# Mutating an antibody against a DUF3168 domain-containing protein

The target is a DUF3168 domain-containing protein from Pseudomonadota: MSINREAIFIALFDLLKNIDGFVTAERRLRHWNDVPGIEQPYLCLAQGQQSVAQGSPATGVKPKWTLYADIYLYARTTGEQVPSSVLNPLVDAIEAALQPEFPEIEKCQTLNSLVTHCWIDGTIETDEGTLGDQAVAVIPISILVN

The starting antibody Fv, numbered sequentially along each chain: VH: QVQLQESGPGLVKPSETLSLTCTVSGGSIDGGFTTDGWIRQPPGKGLEWIGSIFFFGITHYNPSLKSRVTISVDTSKNQFSLKMNSMTAADTAVYYCARNEGDSESQFSLWDRFYFQYWGQGTLVTVSS VL: QSALTQPPSVSGAPGQRVAISCTGSSADIGGGSFVHWYQQLPRTAPKLLIYGNSDRASGVPDRFSGSQSGTSASLVITGLQPEDEADYFCQSWNRHSRYAVFGTGTKVTVL

Here is the predicted structure of the unmutated complex.
Amino acid sequence: MSINREAIFIALFDLLKNIDGFVTAERRLRHWNDVPGIEQPYLCLAQGQQSVAQGSPATGVKPKWTLYADIYLYARTTGEQVPSSVLNPLVDAIEAALQPEFPEIEKCQTLNSLVTHCWIDGTIETDEGTLGDQAVAVIPISILVN
Amino acid sequence: QVQLQESGPGLVKPSETLSLTCTVSGGSIDGGFTTDGWIRQPPGKGLEWIGSIFFFGITHYNPSLKSRVTISVDTSKNQFSLKMNSMTAADTAVYYCARNEGDSESQFSLWDRFYFQYWGQGTLVTVSS
Amino acid sequence: QSALTQPPSVSGAPGQRVAISCTGSSADIGGGSFVHWYQQLPRTAPKLLIYGNSDRASGVPDRFSGSQSGTSASLVITGLQPEDEADYFCQSWNRHSRYAVFGTGTKVTVL
């Protein structure tokens, strides 16, 4: 069977939207100026590019897909909070949610056996403290499909 | 309609610092998911990305130039600037500023769609003793 | 930062099809990166032609098309016209190392 991209993104999004500490979770990215403070902390799973290693119908080797996504994370700061003190617990929560439920038995996050592995893969970008009371992070995600 | 205009000196002596400014009209330097950058082209040669400043203030630079390049923003003048230290004859080129005008809402990640929609006319910078 | 590889030149008669290849490392093209294309007429700034592998910029005729497969991308011009004589550059973004890279450029000559 060909891969079901929407089922994979639904499973990933369901995993993310259940993280304690987030008020809003979406799959359509809004600019932080359009996300009021009462709707933050805010998480958006934004779909990225996809790449394929071609298979061979003659030998029965199936194509292997990698799906990319980014998690956009917004949080407002209050008083004299530094942006990192607000973002770091949220980033930690996202990393924890991506761990398999039973890590001694399961080495990979498989999104309920839909994929081989789903993980944070690359540089997490954060604002440089230039956005006033708004903190922003962007977390790169890779999904290796079966 | 977004328009970009480079300004700065056309002649720089070796070892000096180049300072260029790009003025943005028809759009805001700090609004939306915009990305602003600098690209150069030595005479008769190809395009080389210098660096860009991204929508939340993060800068990324060409690794081969990173040690001597700074890109900054002046929101009060709706401008962004390039400063490049230690100029040599090899840095003689046409310098372009360019912009990606991102949407305010997107299902797709903005990092994966990094391209340059709007370009300035370019300004020739000659490095000569 | 190696440039993306393009042929130095291609040529065709009016009405013919020409293709320009753009190849890079798996990090520069195949690893979650879109390929974009620019046209540069003599003594002018580059102009965006194709973005996101295959989407045409506003005002670009449908005789221009782009595609990407593996670590290679292609720009195809069908129905070649004299005004298509220009330099063409591909460009990608390395997702993991956070840099943009342009191709070496291809001069299209209309015979």
């Amino acid at each position: 069977m060909s891969i079901n991209r929407e089922a994979i993104f639904i499973a990933l999004f369901d995993l993310l939207k259940n993280i304690d500490g987030f008020v809003t979770a979406e799959r359509r990215l809004r600019h932080w100026n359009d996300v009021p403070g009462i709707e933050q902390p805010y998480l958006c799973l934004a779909q990225g590019q996809q790449s394929v290693a071609q298979g061979s119908p003659a030998t029965g080797v199936k194509p292997k897909w990698t799906l990319y996504a980014d998690i956009y994370l917004y949080a407002r700061t209050t008083g004299e909070q530094v942006p990192s003190s607000v973002l770091n617990p949220l980033v930690d929560a996202i990393e924890a949610a991506l761990q398999p439920e039973f890590p001694e038995i399961e080495k990979c996050q498989t999104l309920n056996s839909l994929v081989t592995h789903c993980w944070i893969d690359g540089t997490i970008e954060t604002d440089e403290g230039t956005l006033g009371d708004q903190a922003v992070a962007v977390i790169p995600i890779s999904i290796l499909v079966n | 309609q977004v328009q970009l205009q480079e300004s700065g000196p056309g002649l720089v002596k070796p070892s000096e610092t180049l300072s260029l400014t790009c003025t943005v009209s028809g759009g805001s330097i700090d609004g939306g998911f915009t990305t602003d950058g600098w690209i150069r082209q030595p005479p008769g040669k190809g395009l080389e990305w210098i660096g860009s400043i991204f929508f939340f203030g993060i800068t990324h630079y060409n690794p081969s130039l990173k040690s001597r390049v700074t890109i900054s923003v002046d929101t009060s003048k709706n401008q962004f600037s390039l400063k490049m230290n230690s100029m040599t004859a090899a840095d003689t080129a046409v310098y372009y500023c360019a912009r990606n005008e991102g949407d305010s809402e997107s299902q797709f990640s903005l990092w994966d769609r990094f391209y340059f929609q709007y370009w300035g006319q370019g300004t020739l910078v000659t490095v000569s003793s | 930062q190696s440039a993306l590889t393009q042929p130095p030149s291609v040529s065709g008669a009016p009405g013919q099809r020409v293709a320009i290849s753009c190849t890079g490392s798996s990090a520069d093209i195949g690893g979650g990166s879109f390929v974009h294309w620019y046209q540069q007429l003599p003594r002018t700034a580059p102009k965006l032609l194709i973005y996101g592998n295959s989407d045409r910029a506003s005002g670009v005729p449908d005789r221009f098309s782009g595609s990407q497969s593996g670590t290679s991308a292609s720009l195809v011009i069908t129905g070649l016209q004299p005004e298509d004589e220009a330099d063409y550059f591909c460009q990608s973004w390395n997702r993991h190392s956070r840099y943009a890279v342009f191709g070496t450029g291809t001069k299209v000559t209309v015979l």

All structures and binding effects here are computed, and none has been tested experimentally.

## Round 1: heavy D30→L, Q107→E, L110→P

Heavy D30 has no steady contact. In CDR-H3, Q107 pairs backbones with target Q47, and L110 rests on target L29 while its backbone hydrogen-bonds to target Y72.

The trio is predicted to stabilize the complex and becomes the baseline. L30 gains a backbone hydrogen bond to target H31, E107 keeps the pairing, and P110 lies against both target L29 and Y72. Proline may brace the loop, though no mutation can claim the gain alone.

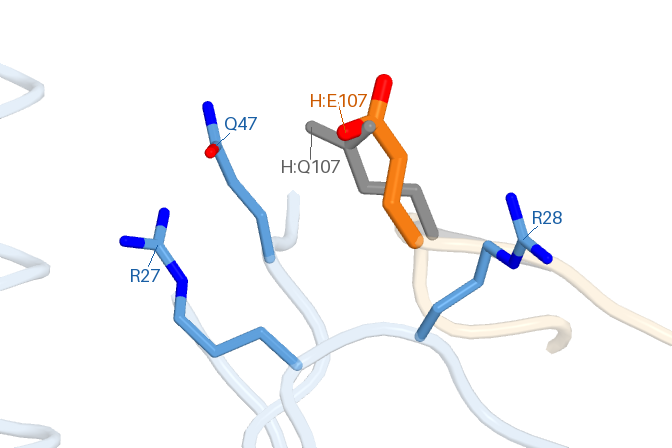
Heavy Q107→E with target R27, R28 and Q47; the old side chain is gray, the new one orange and the target blue. In every panel, a dashed line is a polar contact in that particular model; only those that persist from model to model count as bonds in the text.

## Round 2: heavy F55→Y, T59→M, S106→P; light R98→N

Heavy F55 contacts target H31 and W32, heavy T59 hydrogen-bonds to target E128, and heavy S106 pairs backbones with target L29. Light R98 forms a salt bridge with target E125.

This variant is predicted to bind worse. Y55 hydrogen-bonds to target Y72, but M59 loses its partner and N98 reduces the salt bridge to a hydrogen bond. P106 gives up the pairing, plausibly because proline has no amide hydrogen.

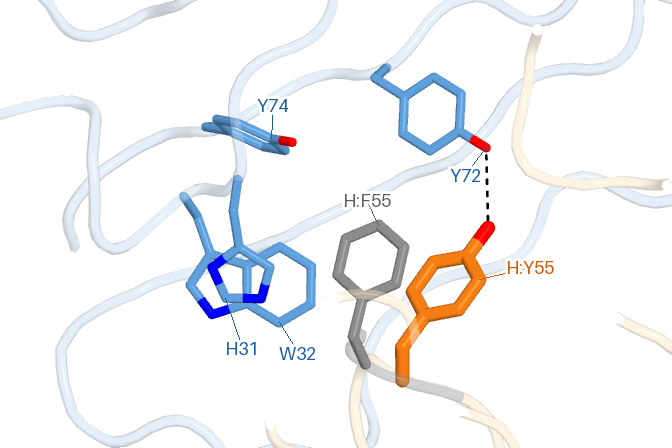
Heavy F55→Y with target H31, W32, Y72 and Y74.

## Round 3: heavy G32→T, F33→W, H60→Y

Heavy G32 makes a backbone hydrogen bond to target H31, heavy F33 covers target L29, R30 and H31, and heavy H60 grazes target E125.

The set is a predicted loss for binding. W33 reaches target W32 and Y72, and Y60 bonds to target E125, but heavy positions 30, 32 and 55 all lose backbone hydrogen bonds. The added bulk may displace CDR-H1.

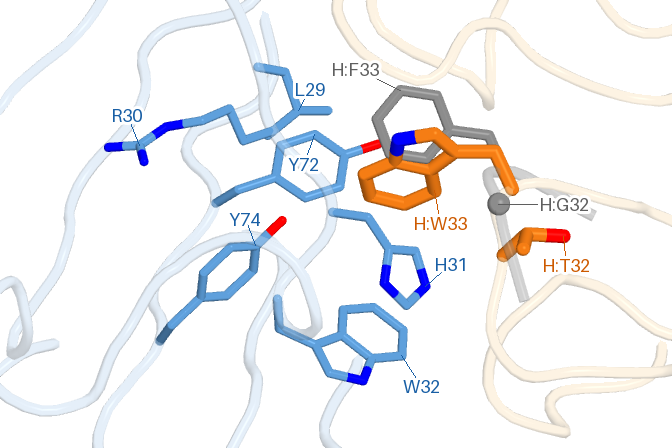
Heavy F33→W and G32→T with target L29, R30, H31, W32 and Y72.

## Round 4: heavy S109→L, D112→L; light G30→S

Heavy S109 pairs backbones with target Q47 and hydrogen-bonds to target D70 and Y72. Heavy D112 bonds to target Q49, despite sitting near the like-charged D70. Light G30 brushes target S51.

In the model, this variant binds far less favorably than the baseline. It has no reliable pose to inspect, but leucine side chains cannot hydrogen-bond, which likely matters on this polar patch.

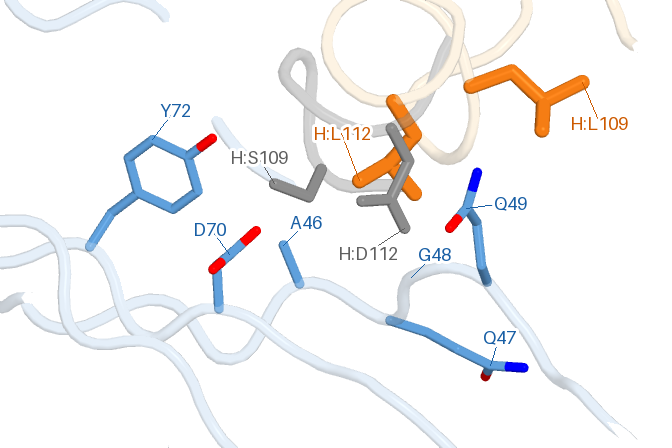
Heavy D112→L and S109→L with target Q47, Q49, D70 and Y72.

## Round 5: heavy H60→S, W111→F; light G30→P, R95→Q

Heavy H60 and light G30 make only glancing contacts, while heavy W111 leans on target E125. Light R95 lies against target Y68, bonds to the backbone of A69 and forms a salt bridge with D70.

Here's the deal with this variant: it is expected to bind worse. S60 and P30 offer little, F111 leaves target E125, and Q95 moves toward target Q49, with just a hydrogen bond to D70. The lost charge pair and smaller ring are plausible costs.

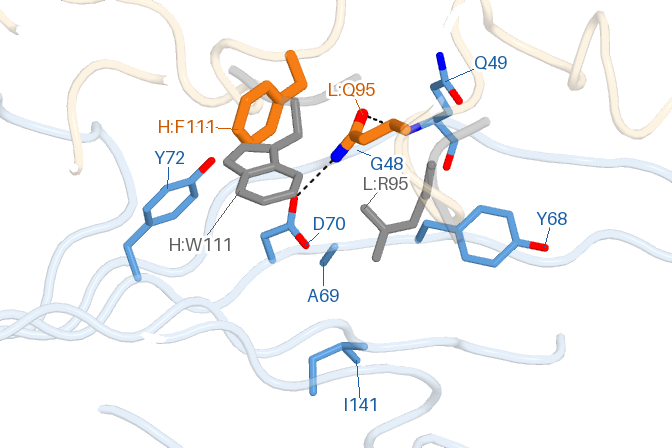
Light R95→Q and heavy W111→F with target Q49, Y68, D70 and Y72.

## Round 6: heavy G31→D, F33→S, S106→H; light F34→Y

Heavy G31 skims target H31, heavy F33 covers target L29 through H31, and heavy S106 pairs with the L29 backbone. Light F34 rests on target Q49.

The predicted call: far worse. D31, H106 and Y34 keep their predecessors' contacts, but S33 holds nothing steadily, and two backbone bonds to target H31 disappear. Losing hydrophobic cover at heavy 33 is the leading suspect.

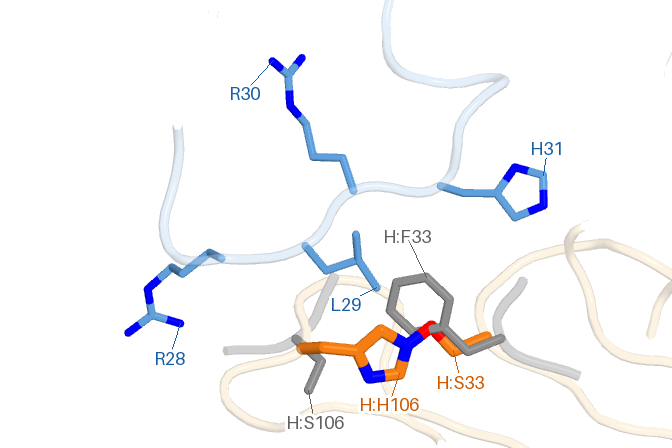
Heavy S106→H and F33→S with target R28, L29, R30 and H31.

## Round 7: light S33→N, W93→Y, N94→P, Y99→D

Light S33 makes a backbone hydrogen bond to target Q49. The other three, in CDR-L3, have no steady target contact.

Together, the mutations are computed to stabilize the complex, and all four join the baseline. Their own contacts don't explain it: N33 only grazes target Q49, and the rest still hold nothing. The effect may be indirect, since light R98 now forms a salt bridge with target D70.

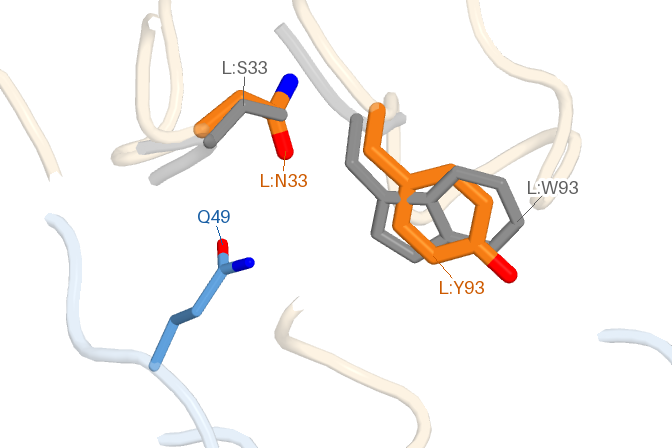
Light S33→N and W93→Y with target Q49.

## Round 8: heavy D103→E, F108→Y

Heavy D103 has no lasting contact, and heavy F108 sits against target Q47.

The variant is expected to bind about equally, so the baseline stays. E103 remains unengaged and Y108 keeps the same contact, suggesting that the extra hydroxyl adds little.

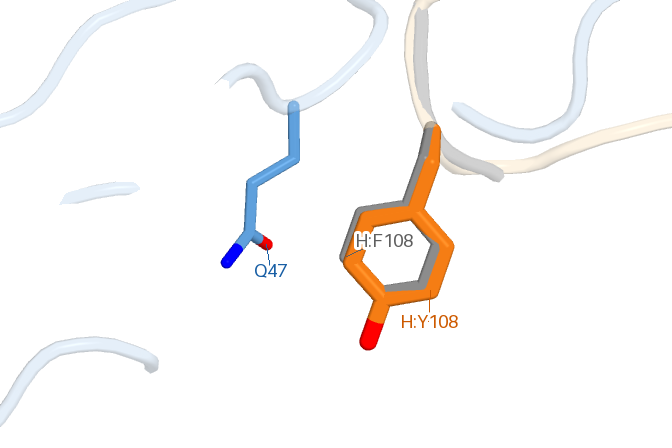
Heavy F108→Y with target Q47.

## Round 9: heavy T59→L, S109→P, P110→D; light R98→L

Heavy T59 bonds to target E128, heavy S109 to target Q47, D70 and Y72, and light R98 to target D70. Heavy P110 nestles against target L29 and Y72.

This combination is a large predicted loss, with no trustworthy pose. It removes three polar partners and puts a charge at a hydrophobic contact, any of which could be responsible.

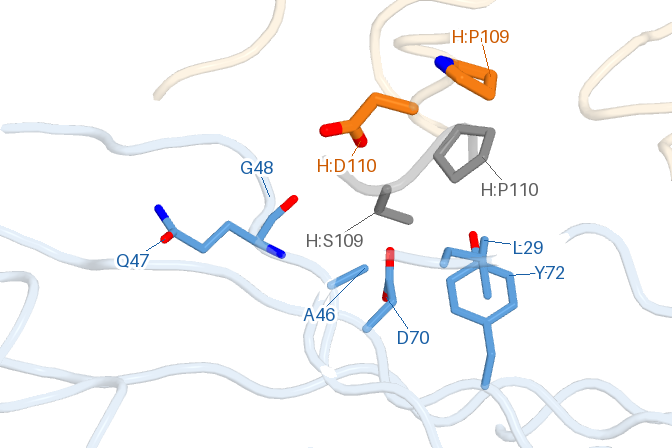
Heavy S109→P and P110→D, overlaid on the earlier design's pose, with target L29, Q47, D70 and Y72.

## Round 10: heavy T59→D, S109→L

Heavy T59 hydrogen-bonds to target E128, while heavy S109 links target Q47, D70 and Y72.

The modeled variant binds far less favorably than the baseline. D59 loses its contact, perhaps repelled by the glutamate. L109 lies along target A46 to G48 without serine's hydrogen bonds, and heavy E107 and F108 both let go of target Q47. Leucine seems to pry the loop out of place.

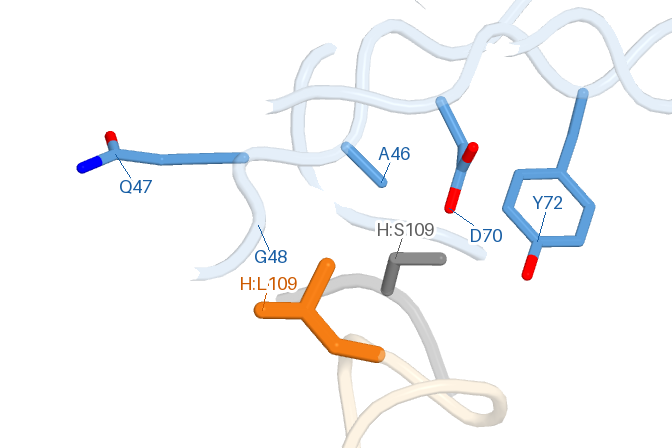
Heavy S109→L with target A46, Q47, G48, D70 and Y72.

## Round 11: heavy G31→A, F108→L, S109→P; light R95→P

Heavy G31 brushes target H31, and heavy F108 rests on target Q47. Heavy S109 and light R95 both bond to target D70, among other partners.

The upshot is that this variant is expected to bind worse. The pose shifts, A31 still barely reaches the target, L108 and P109 disengage, and P95 keeps only target Y68. Removing two partners of target D70 likely loosens the interface.

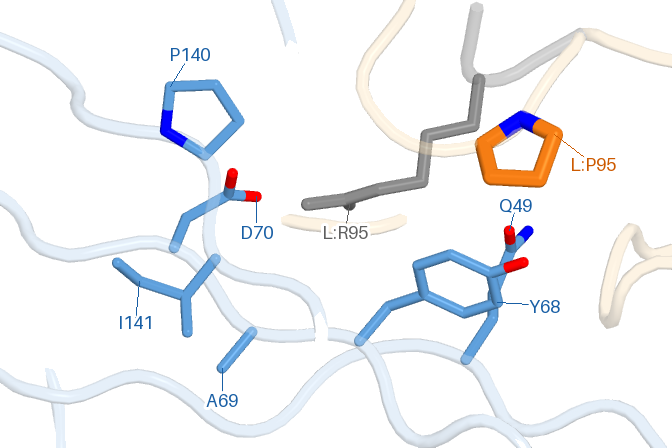
Light R95→P with target Y68, A69 and D70.

## Round 12: heavy W111→S; light F34→V

Heavy W111 leans on target E125 and makes a backbone hydrogen bond to target Y72. Light F34 lies against target Q49.

The computed call: worse. S111 adds a hydrogen bond to target Y72 but abandons E125, and V34 hardly reaches target Q49. The small side chains apparently cannot replace the rings' broad surfaces.

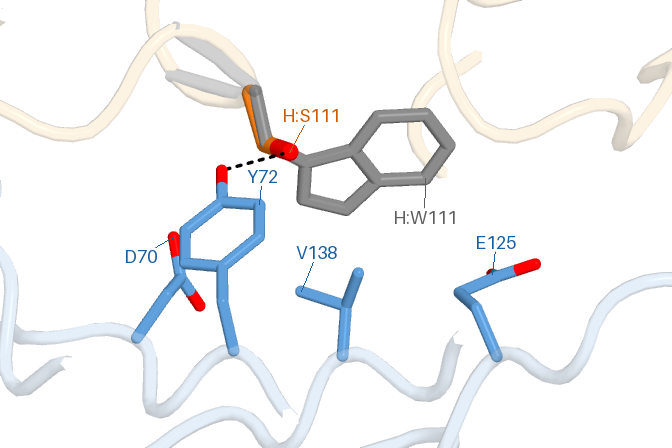
Heavy W111→S with target D70, Y72, E125 and V138.

## Round 13: heavy E107→Q, F108→Y

In this baseline, heavy E107 forms a salt bridge with target R28 and pairs backbones with target Q47, which heavy F108 also touches.

The pair is predicted to leave the complex about as stable, and is not kept. Q107 loses both bonds, while Y108 stays on target Q47. Since tyrosine also looked harmless in round 8, the charge at heavy 107 seems dispensable.

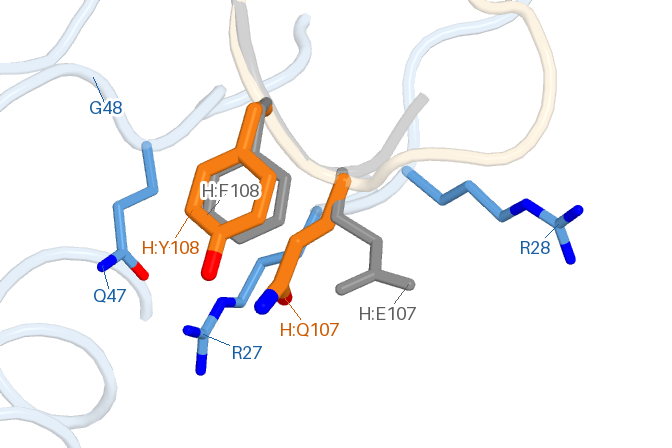
Heavy E107→Q and F108→Y with target R27, R28 and Q47.

## Round 14: heavy F33→L, I58→L

Heavy F33 covers target L29, R30 and H31, and heavy I58 contacts target E125 and T126.

This variant is predicted to bind better and becomes the baseline. L33 keeps target L29 and H31, and L58 keeps target E125. Each touches less, but heavy F55 now settles against target W32 and Y72, so the gain may come from a better fit for their neighbor.

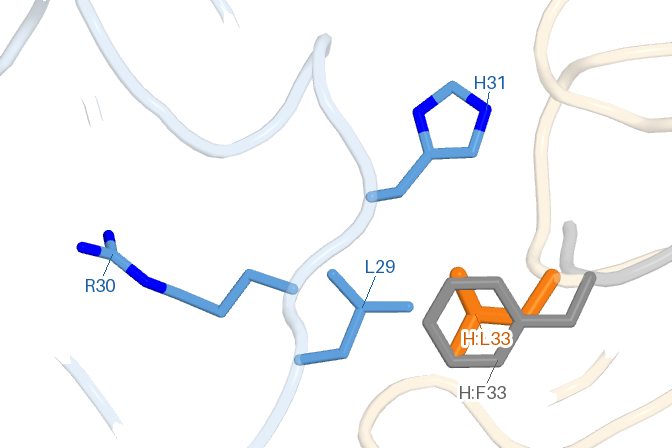
Heavy F33→L with target L29, R30 and H31.

## Round 15: heavy L33→V, L58→A, E107→Y

Heavy L33 rests on target L29 and H31, heavy L58 rests on target E125, and heavy E107 pairs backbones with target Q47.

The set is a predicted loss for binding. Y107 keeps the pairing, but V33 no longer reaches target L29 and A58 only skims its surroundings. Both are probably too short.

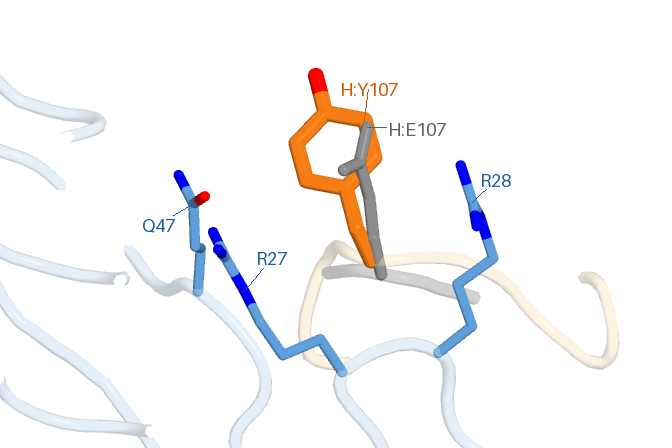
Heavy E107→Y with target R27, R28 and Q47.

## What this target wants

The best design comes from round 14 and carries the mutations of rounds 1, 7 and 14. It has a confidently modeled interface and is predicted to bind far better than the start: VH: QVQLQESGPGLVKPSETLSLTCTVSGGSILGGLTTDGWIRQPPGKGLEWIGSIFFFGLTHYNPSLKSRVTISVDTSKNQFSLKMNSMTAADTAVYYCARNEGDSESEFSPWDRFYFQYWGQGTLVTVSS VL: QSALTQPPSVSGAPGQRVAISCTGSSADIGGGNFVHWYQQLPRTAPKLLIYGNSDRASGVPDRFSGSQSGTSASLVITGLQPEDEADYFCQSYPRHSRDAVFGTGTKVTVL

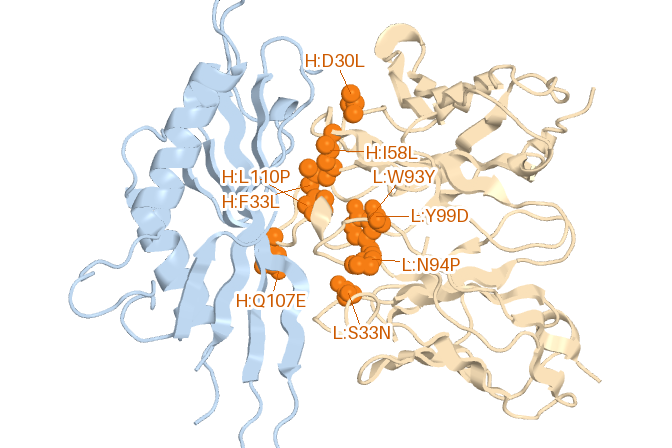
The final complex, with the target pale blue, the binder pale orange and the side chains changed from the start as orange spheres.

The predictions favor a CDR-H3 that pairs backbones with target L29 and Q47. Its key residue appears to be heavy S109, small and able to hydrogen-bond to target D70 and Y72. Every variant with leucine or proline there fares worse, though none changes it alone. Proline suits heavy 110, heavy 108 accepts phenylalanine or tyrosine, and heavy 107 accepts glutamate or glutamine.

Around that loop, the models favor arginines at light 95 and 98 for target D70, heavy T59 for target E128, and heavy D112 and light F34 for target Q49. Heavy F55, F56 and W111 supply aromatic cover across target W32, Y72 and V138, and medium-sized leucines suit heavy 33 and 58.

Because the mutations come in groups, each preference is an inference. Overall, the predictions argue against stripping the polar partners of target D70 and E128, crowding CDR-H1, or shrinking hydrophobic side chains until they no longer reach the target.